# Fitting a nanobody to the strands of YloU

Let's begin with a lysine. It sits where a short loop returns to a strand, offering a positive charge at its tip and a long hydrocarbon stem beneath. It belongs to our target, the alkaline shock family protein YloU from Actinomycetes.

Target sequence: MSTIDQRHAPVNTEPMRQAFAHEAVVAMEADGDIRALGAAITVALCGHWEHDPPCPLAPHHTAAERFGAKIRLRVLFATDPAAEADVRGRIEGALARTGLNGPDGVTTRWQVHSARPSPVREDEAEHAERLVQA

Starting nanobody: QVQLVETGGGLVQAGGSLRLSCAASGNIISNYDMGWYRQAPGKQRELVAAILTNGNAYYADSVQGRFTISRDNAKNAVYLQMNSLTPEDTAVYFCNAVGFRTDSGLEVYQYWGQGTQVTVSS

The predicted pose of the binder on its target:
Amino acid sequence: MSTIDQRHAPVNTEPMRQAFAHEAVVAMEADGDIRALGAAITVALCGHWEHDPPCPLAPHHTAAERFGAKIRLRVLFATDPAAEADVRGRIEGALARTGLNGPDGVTTRWQVHSARPSPVREDEAEHAERLVQA
Amino acid sequence: QVQLVETGGGLVQAGGSLRLSCAASGNIISNYDMGWYRQAPGKQRELVAAILTNGNAYYADSVQGRFTISRDNAKNAVYLQMNSLTPEDTAVYFCNAVGFRTDSGLEVYQYWGQGTQVTVSS
């Protein structure tokens, strides 16, 4: 669908990116801002906290959901398969830090309990494709 | 399945104390993070205190130093000791159990009690 453009480069029909998922559980204070977790991951992957333009290394989306003092994280990302290990290492490195300053001006502290690769789920297929094409 | 029943709520004067209890049945709570939430009329339910399977406890800033969560795995029960109560603590208090499973992805199982009313009069 994207091959109608009048650009000078040839249309690349080979996949340049593939979708992956990484999941984690972290503990944080009851009032802690869970948005700090997504921000830390985006800084680690992209070098900045901006939403535009898309991250060159790994377009991604971080979902965070709180269950008591634990937060379930799921990072859906698209990258060159050769870079997969590097991206996963950056995600885990960001989570291994003990905190980040949040939007409310309070340092948000957390502690990682687990982090691991996860398969992309069937219900994520459309979102995963959007990240691949980003 | 975990079933949770809260007791110990009631009416208390400001400055007073209450101890809430949450009895669990149907499964062993030692494998669950346990928590107390509260909901005042017209407000969203908020986490008050949690105690993880490893024994670490977490509190909302508004209750830090006044409330203490504890668990007794032998009695399959969780407690919330509430001291120095103020009218702002008036709410329905809910017991909560959370389990995490990683078979084919990170699955979360969550169970709630029916709640117990705490009313703090000025």
């Amino acid at each position: 669908m994207s091959t109608i453009d009048q650009r000078h480069a040839p249309v690349n029909t080979e996949p340049m990116r593939q979708a992956f998922a990484h999941e984690a559980v972290v503990a944080m204070e009851a009032d802690g801002d869970i948005r700090a977790l997504g921000a830390a991951i985006t800084v680690a992957l992209c070098g900045h906290w901006e939403h535009d333009p898309p991250c060159p290394l790994a377009p991604h989306h971080t979902a965070a959901e709180r269950f008591g003092a634990k937060i379930r994280l799921r990072v859906l990302f698209a990258t060159d398969p050769a870079a997969e290990a590097d991206v996963r290492g950056r995600i885990e490195g960001a989570l291994a830090r003990t905190g980040l300053n949040g939007p409310d001006g309070v340092t948000t502290r957390w502690q990682v309990h687990s982090a691991r690769p996860s398969p992309v789920r069937e219900d994520e297929a459309e979102h995963a494709e959007r990240l691949v094409q980003a | 399945q975990v079933q949770l029943v809260e007791t110990g709520g009631g009416l208390v004067q400001a400055g007073g104390s209450l101890r809430l209890s949450c009895a669990a049945s149907g499964n062993i709570i030692s494998n669950y993070d346990m928590g107390w939430y509260r909901q005042a009329p017209g407000k969203q339910r908020e986490l008050v205190a949690a105690i993880l399977t490893n024994g670490n406890a977490y509190y909302a800033d508004s209750v830090q130093g006044r409330f203490t969560i504890s668990r007794d795995n032998a009695k399959n029960a969780v407690y919330l000791q509430m001291n120095s109560l103020t009218p702002e603590d008036t709410a329905v208090y809910f017991c909560n159990a959370v389990g995490f499973r990683t078979d084919s992805g990170l699955e979360v199982y969550q169970y709630w009690g029916q709640g117990t009313q705490v009313t703090v009069s000025s």

Every structure and binding effect we discuss is computed, and none has been measured. Numbering runs sequentially along each chain, without an antibody numbering scheme.

Our lysine is target K70. In the starting model it forms a salt bridge with binder D33 in CDR1, while binder L52 in CDR2 and F100 in CDR3 lie against it. CDR3 also covers the target's strand residues E23, V25, F67 and R72. Binder Y58 and the framework residues Y37, L47 and D61 meet the target's loops, E29 to D31 and G68 to A69. Each mutant is made from the running best and compared with it.

## 1. D33->V and L106->F

With D33->V in CDR1 and L106->F in CDR3, predicted affinity is much lower. Valine cannot keep the salt bridge to target K70, and phenylalanine may be too bulky where leucine met target E23, V25 and R72. The mutant has no reliable placement on the target, so either could be responsible.

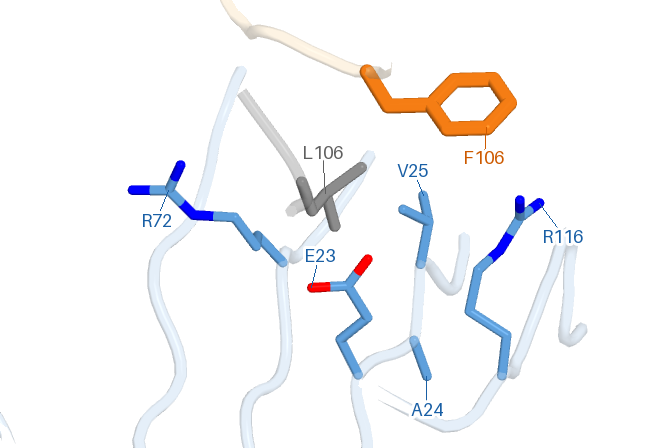
L106->F laid onto the earlier pose near target E23, V25 and R72, with the old side chain gray, the new one orange and target residues blue. In every panel, a dashed line is a polar contact in that particular model; the text follows the consensus of the predictions, so the two can differ.

## 2. T102->L

T102->L, in CDR3, leaves predicted affinity about the same. Threonine only grazes target R116, and so does leucine, which apparently finds little to bury itself against. Elsewhere, binder F100 and Q110 gain contact with target F67, while binder L106 loses its backbone hydrogen bond to target E23. We keep the starting design.

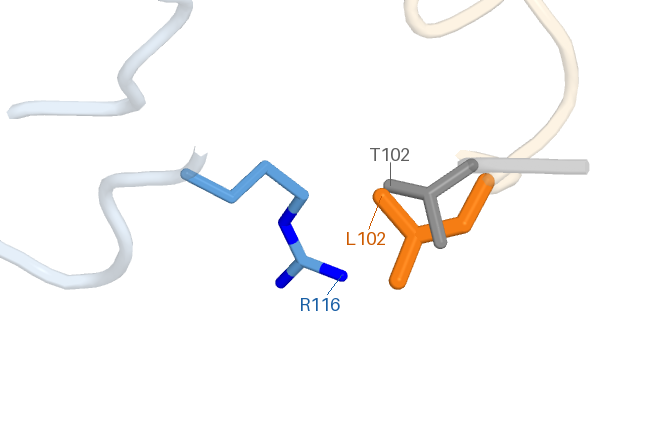
T102->L beside target R116.

## 3. L106->P and V108->P

Now take L106->P and V108->P in CDR3: predicted affinity is far lower. The original pair covers target E23, V25, F67 and R72, and L106 makes backbone hydrogen bonds. Proline has no amide hydrogen to donate and restricts the backbone, so it plausibly disrupts this stretch, although there is no trustworthy structure to inspect.

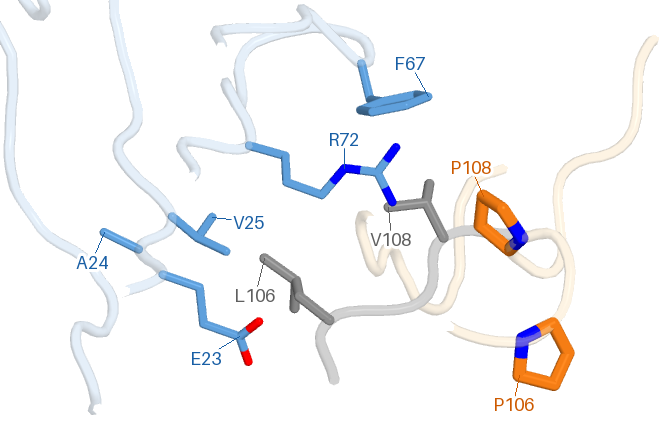
L106->P and V108->P laid onto the earlier pose, with target E23, V25, F67 and R72.

## 4. L106->I

For L106->I in CDR3, predicted affinity is higher. Isoleucine branches closer to the backbone than leucine. It keeps the contacts with target E23, V25 and R72 and adds A24, retaining the backbone hydrogen bond to R72 but losing the one to E23. Binder Q110 also reaches target F67.

Mutant 2 shares those last two changes without benefit, so a better fit around target A24 is the likelier explanation. We carry I106 forward.

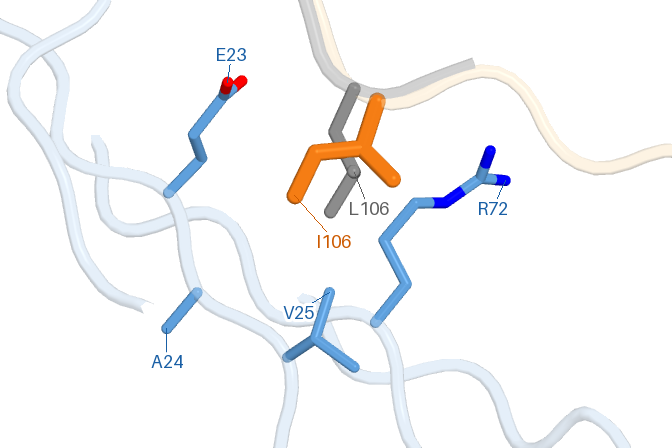
L106->I against target E23, A24, V25 and R72.

## 5. L52->N and Y58->F

In CDR2, L52->N with Y58->F gives much lower predicted affinity. Asparagine puts a polar amide where leucine rested on target K70, and phenylalanine removes the hydroxyl from a ring lying across target A27, M28, E29 and A69. Losing hydrophobic cover for the lysine could matter, but the modelled complex is too uncertain to say.

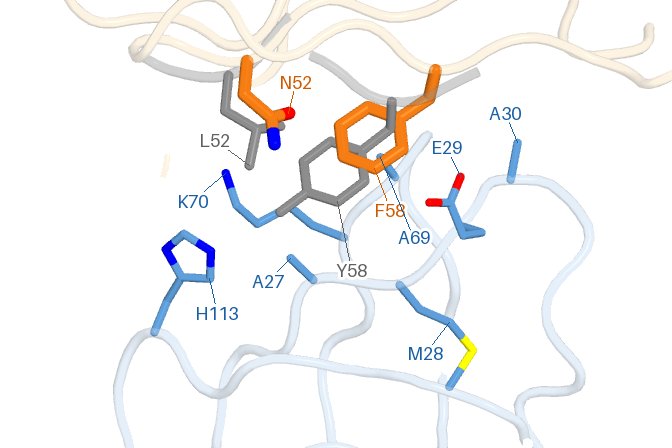
L52->N and Y58->F with target A27, M28, E29, A69 and K70.

## 6. T102->N and Q110->L

When CDR3 takes T102->N and Q110->L, predicted affinity is far lower. In the running best, T102 skims target R116 and Q110 leans on target F67. You might expect leucine to suit an aromatic neighbour, yet no dependable binding geometry emerges. The old contacts do not explain a loss this large.

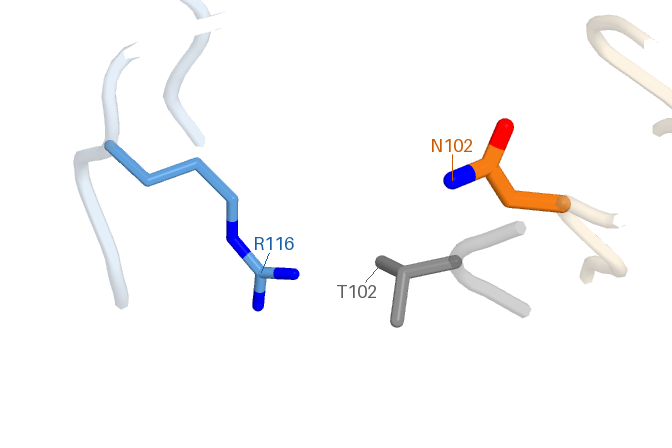
T102->N laid onto the earlier pose beside target R116.

## 7. A50->D and E107->D

Pair A50->D in CDR2 with E107->D in CDR3, and predicted affinity is much lower. The original residues make only glancing contact, A50 with target A69 and E107 with target R72. A charge at binder position 50 might be shielded from water by the target's loop, which is costly. Without a credible pose, that remains a guess.

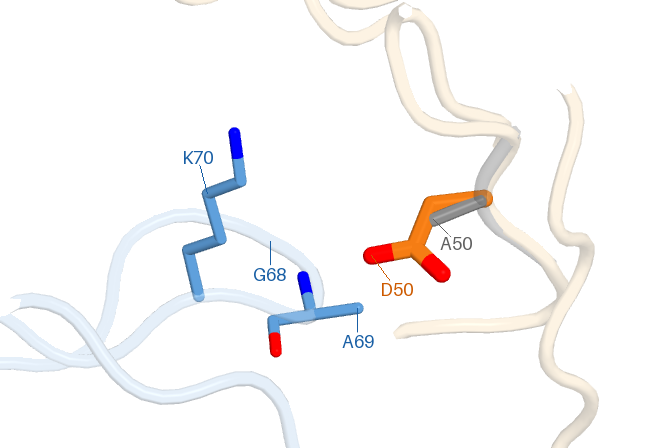
A50->D laid onto the earlier pose near target G68, A69 and K70.

## 8. Y58->H and F100->D

Y58->H in CDR2 and F100->D in CDR3 send predicted affinity far lower. Tyrosine spans target A27, M28, E29 and A69, whereas the smaller histidine keeps only A69. Aspartate gives up phenylalanine's contacts with target V25 and K70 and merely brushes F67.

Binder I106 also loses target A24 and V25, along with its hydrogen bond to R72. Shrinking both aromatic side chains seems to loosen the wider interface.

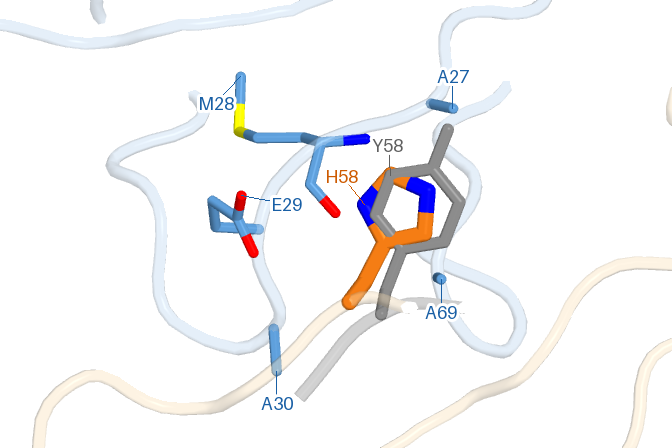
Y58->H with target A27, M28, E29 and A69.

## 9. Y58->F and Y59->F

Here the CDR2 mutations are Y58->F and Y59->F, and predicted affinity is lower. F58 touches the same target residues as the tyrosine did. Position 59 stays marginally near target A30 and loses a faint contact with E29. The hydroxyls may suit this partly polar edge, but the contacts offer little explanation.

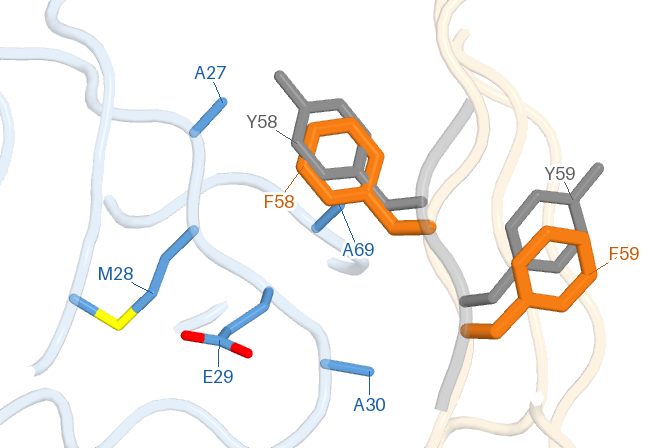
Y58->F and Y59->F beside target A27, M28, E29, A30 and A69.

## 10. A50->Y and T53->D

Still in CDR2, A50->Y with T53->D makes predicted affinity much lower. The tyrosine settles against target G68 and A69, while position 53 loses its slight contact with target K70. Binder V98 gains contact with target F67, and binder I106 gains a backbone hydrogen bond to target E23.

So added contacts can accompany a poorer prediction. Crowding at position 50 or an unpaired charge at 53 might be the cause, but we cannot tell.

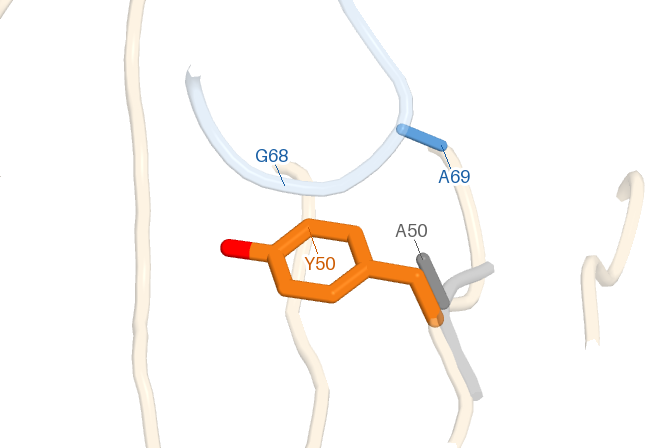
A50->Y next to target G68 and A69.

## 11. F100->W and T102->L

Back in CDR3, F100->W and T102->L give higher predicted affinity. Tryptophan keeps target V25 and K70 and extends to F67 and R72. Its broad ring suits a surface of hydrophobic groups and long, positively charged side chains. Meanwhile, L102 makes a backbone hydrogen bond to target R116.

T102->L alone made little difference earlier, which hints at the tryptophan, but this hydrogen bond is new and may contribute. Both mutations join the running best.

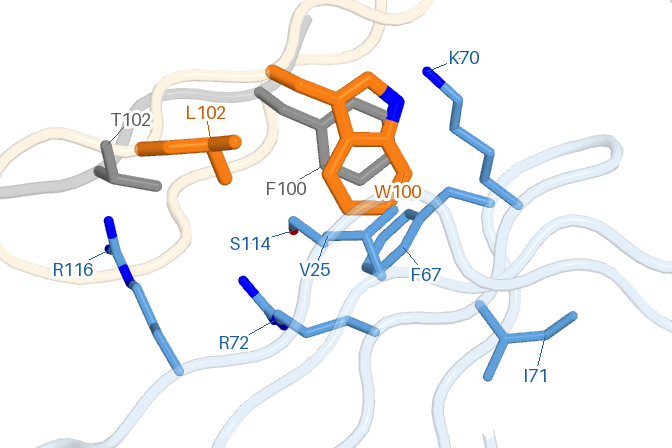
F100->W and T102->L with target V25, F67, K70, R72 and R116.

## 12. D33->E and I106->V

Consider D33->E in CDR1 with I106->V in CDR3: predicted affinity is far lower. Glutamate preserves the salt bridge to target K70. Valine keeps target E23, V25 and R72 but no longer reaches A24. That fits our reading of mutant 4, though the longer acid may also carry a cost. The visible change is small for so large an effect.

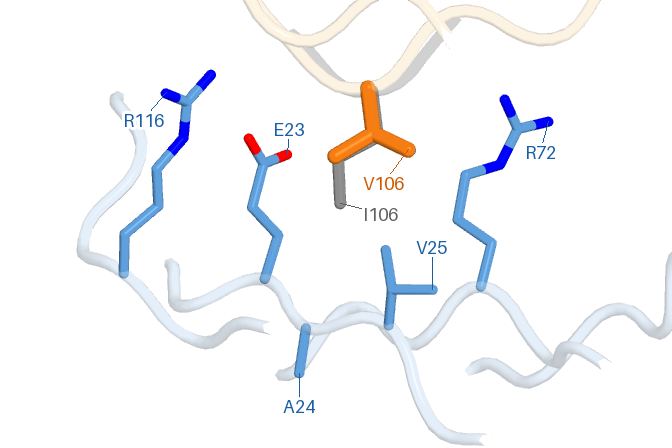
I106->V against target E23, A24, V25 and R72.

## 13. V98->I and G99->E

With V98->I and G99->E in CDR3, predicted affinity is higher. In the running best, V98 hardly reaches target F67; isoleucine, one carbon larger, rests against it. E99, like the glycine before it, has no persistent target contact, though it could stiffen the loop. Better hydrophobic packing is a plausible reason, but neither mutation is tested alone. We carry both forward.

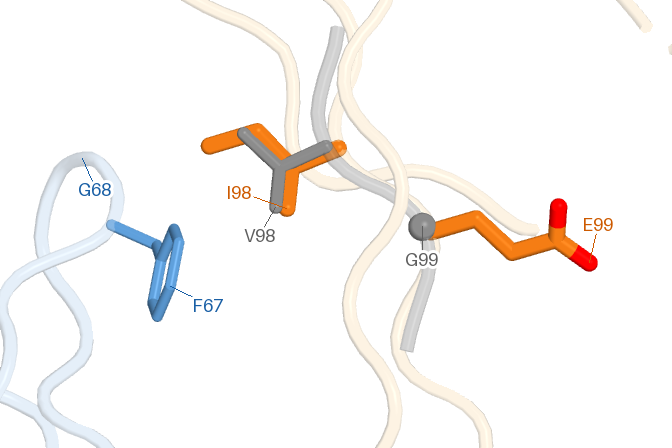
V98->I and G99->E near target F67 and G68.

## 14. D33->R and Y59->V

D33->R in CDR1 and Y59->V in CDR2 leave predicted affinity much lower. Arginine replaces the acidic partner of target K70 with a like charge, while valine replaces a ring that only skirts target E29 and A30. Repulsion is the natural suspect, although we have no convincing complex in which to check it.

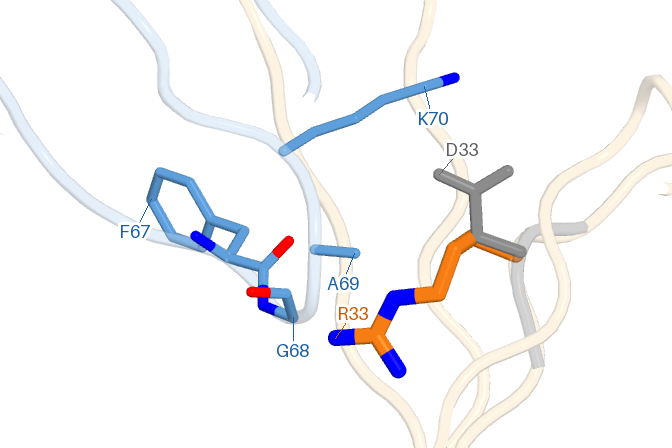
D33->R laid onto the earlier pose near target F67, G68, A69 and K70.

## 15. D33->W and E107->D

For D33->W in CDR1 plus E107->D in CDR3, predicted affinity is again far lower. Tryptophan adds bulk and cannot form the salt bridge to target K70, and aspartate shortens a side chain near target R72. The binding mode is unresolved, as in every mutant lacking an acid at position 33, though each carries a second mutation.

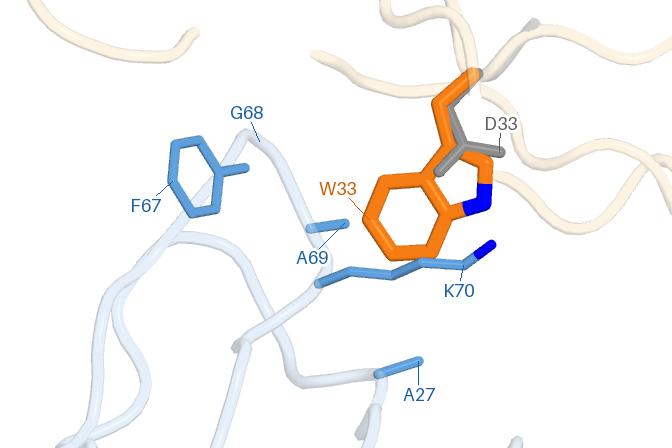
D33->W laid onto the earlier pose near target A27, F67 and K70.

## 16. W100->Q

The single CDR3 mutation W100->Q makes predicted affinity much lower. Where tryptophan lies across target V25, F67, K70 and R72, glutamine just brushes V25 and K70. Binder V108 also loses target R72, and a new backbone hydrogen bond from binder Y59 to target E29 does not compensate. This time we can assign the loss to one position, probably to its missing aromatic surface.

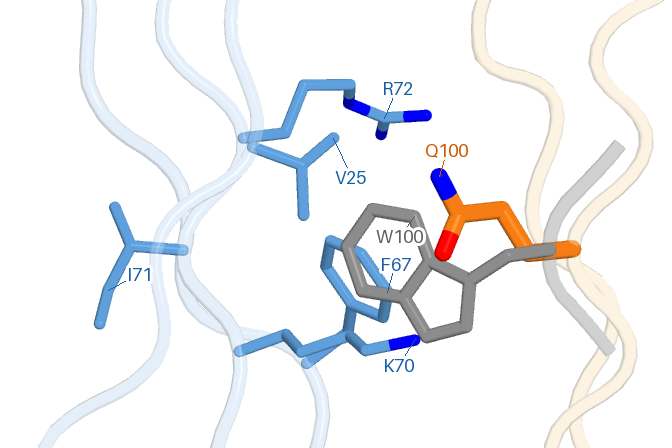
W100->Q among target V25, F67, K70 and R72.

## 17. I106->V and V108->G

Combine I106->V and V108->G in CDR3, and predicted affinity is far lower. V106 touches only target R72, without the backbone hydrogen bond, and glycine gives up V108's contacts with target F67 and R72.

Farther off, binder Y37 and L102 lose their hydrogen bonds to target G68 and R116, and binder Q110 leaves target F67, while binder Y59 gains a backbone hydrogen bond with target A30. The two trimmed side chains may help seat the whole nanobody, and we keep I106 and V108.

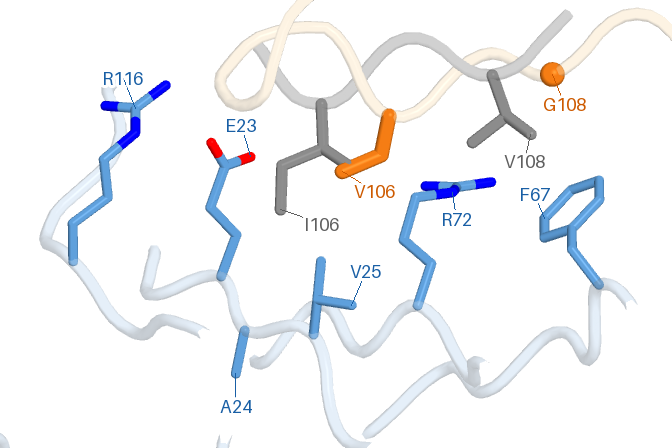
I106->V and V108->G with target E23, A24, V25, F67 and R72.

## What this target wants

The overall best is mutant 13, which carries V98->I, G99->E, F100->W, T102->L and L106->I, all in CDR3. Its predicted affinity is much higher than that of the starting design, and its interface is modelled with confidence.

Final nanobody: QVQLVETGGGLVQAGGSLRLSCAASGNIISNYDMGWYRQAPGKQRELVAAILTNGNAYYADSVQGRFTISRDNAKNAVYLQMNSLTPEDTAVYFCNAIEWRLDSGIEVYQYWGQGTQVTVSS

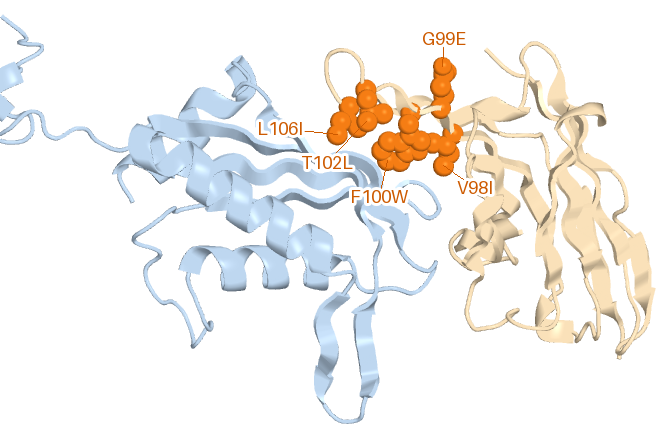
The whole final complex, with the target pale blue, the binder pale orange and side chains that differ from the start as orange spheres.

The predictions favor close hydrophobic cover over the target's strands. That means a broad aromatic at binder position 100, spanning target V25, F67, K70 and R72, and isoleucine at binder 106, reaching target A24. Binder I98, V108 and Q110 gather around target F67. The CDR3 backbone supplies hydrogen bonds, from I106 to target R72 and from L102 and G105 to target R116.

Around that core, they favor keeping binder D33 and L52 against target K70, tyrosine at binder 58 against the target's loops, and a small residue at binder 50. These preferences come from paired mutations, so they are less certain. The framework contacts made by Y37, L47 and D61 persist but are untested.

The predictions argue against removing the acid at binder 33, putting a smaller polar residue at 100, shortening 106 and 108 or replacing them with proline, and adding bulk or charge at 50. What they favor is an acidic partner for the lysine we began with, and well-fitted hydrophobic side chains on the strands beside it.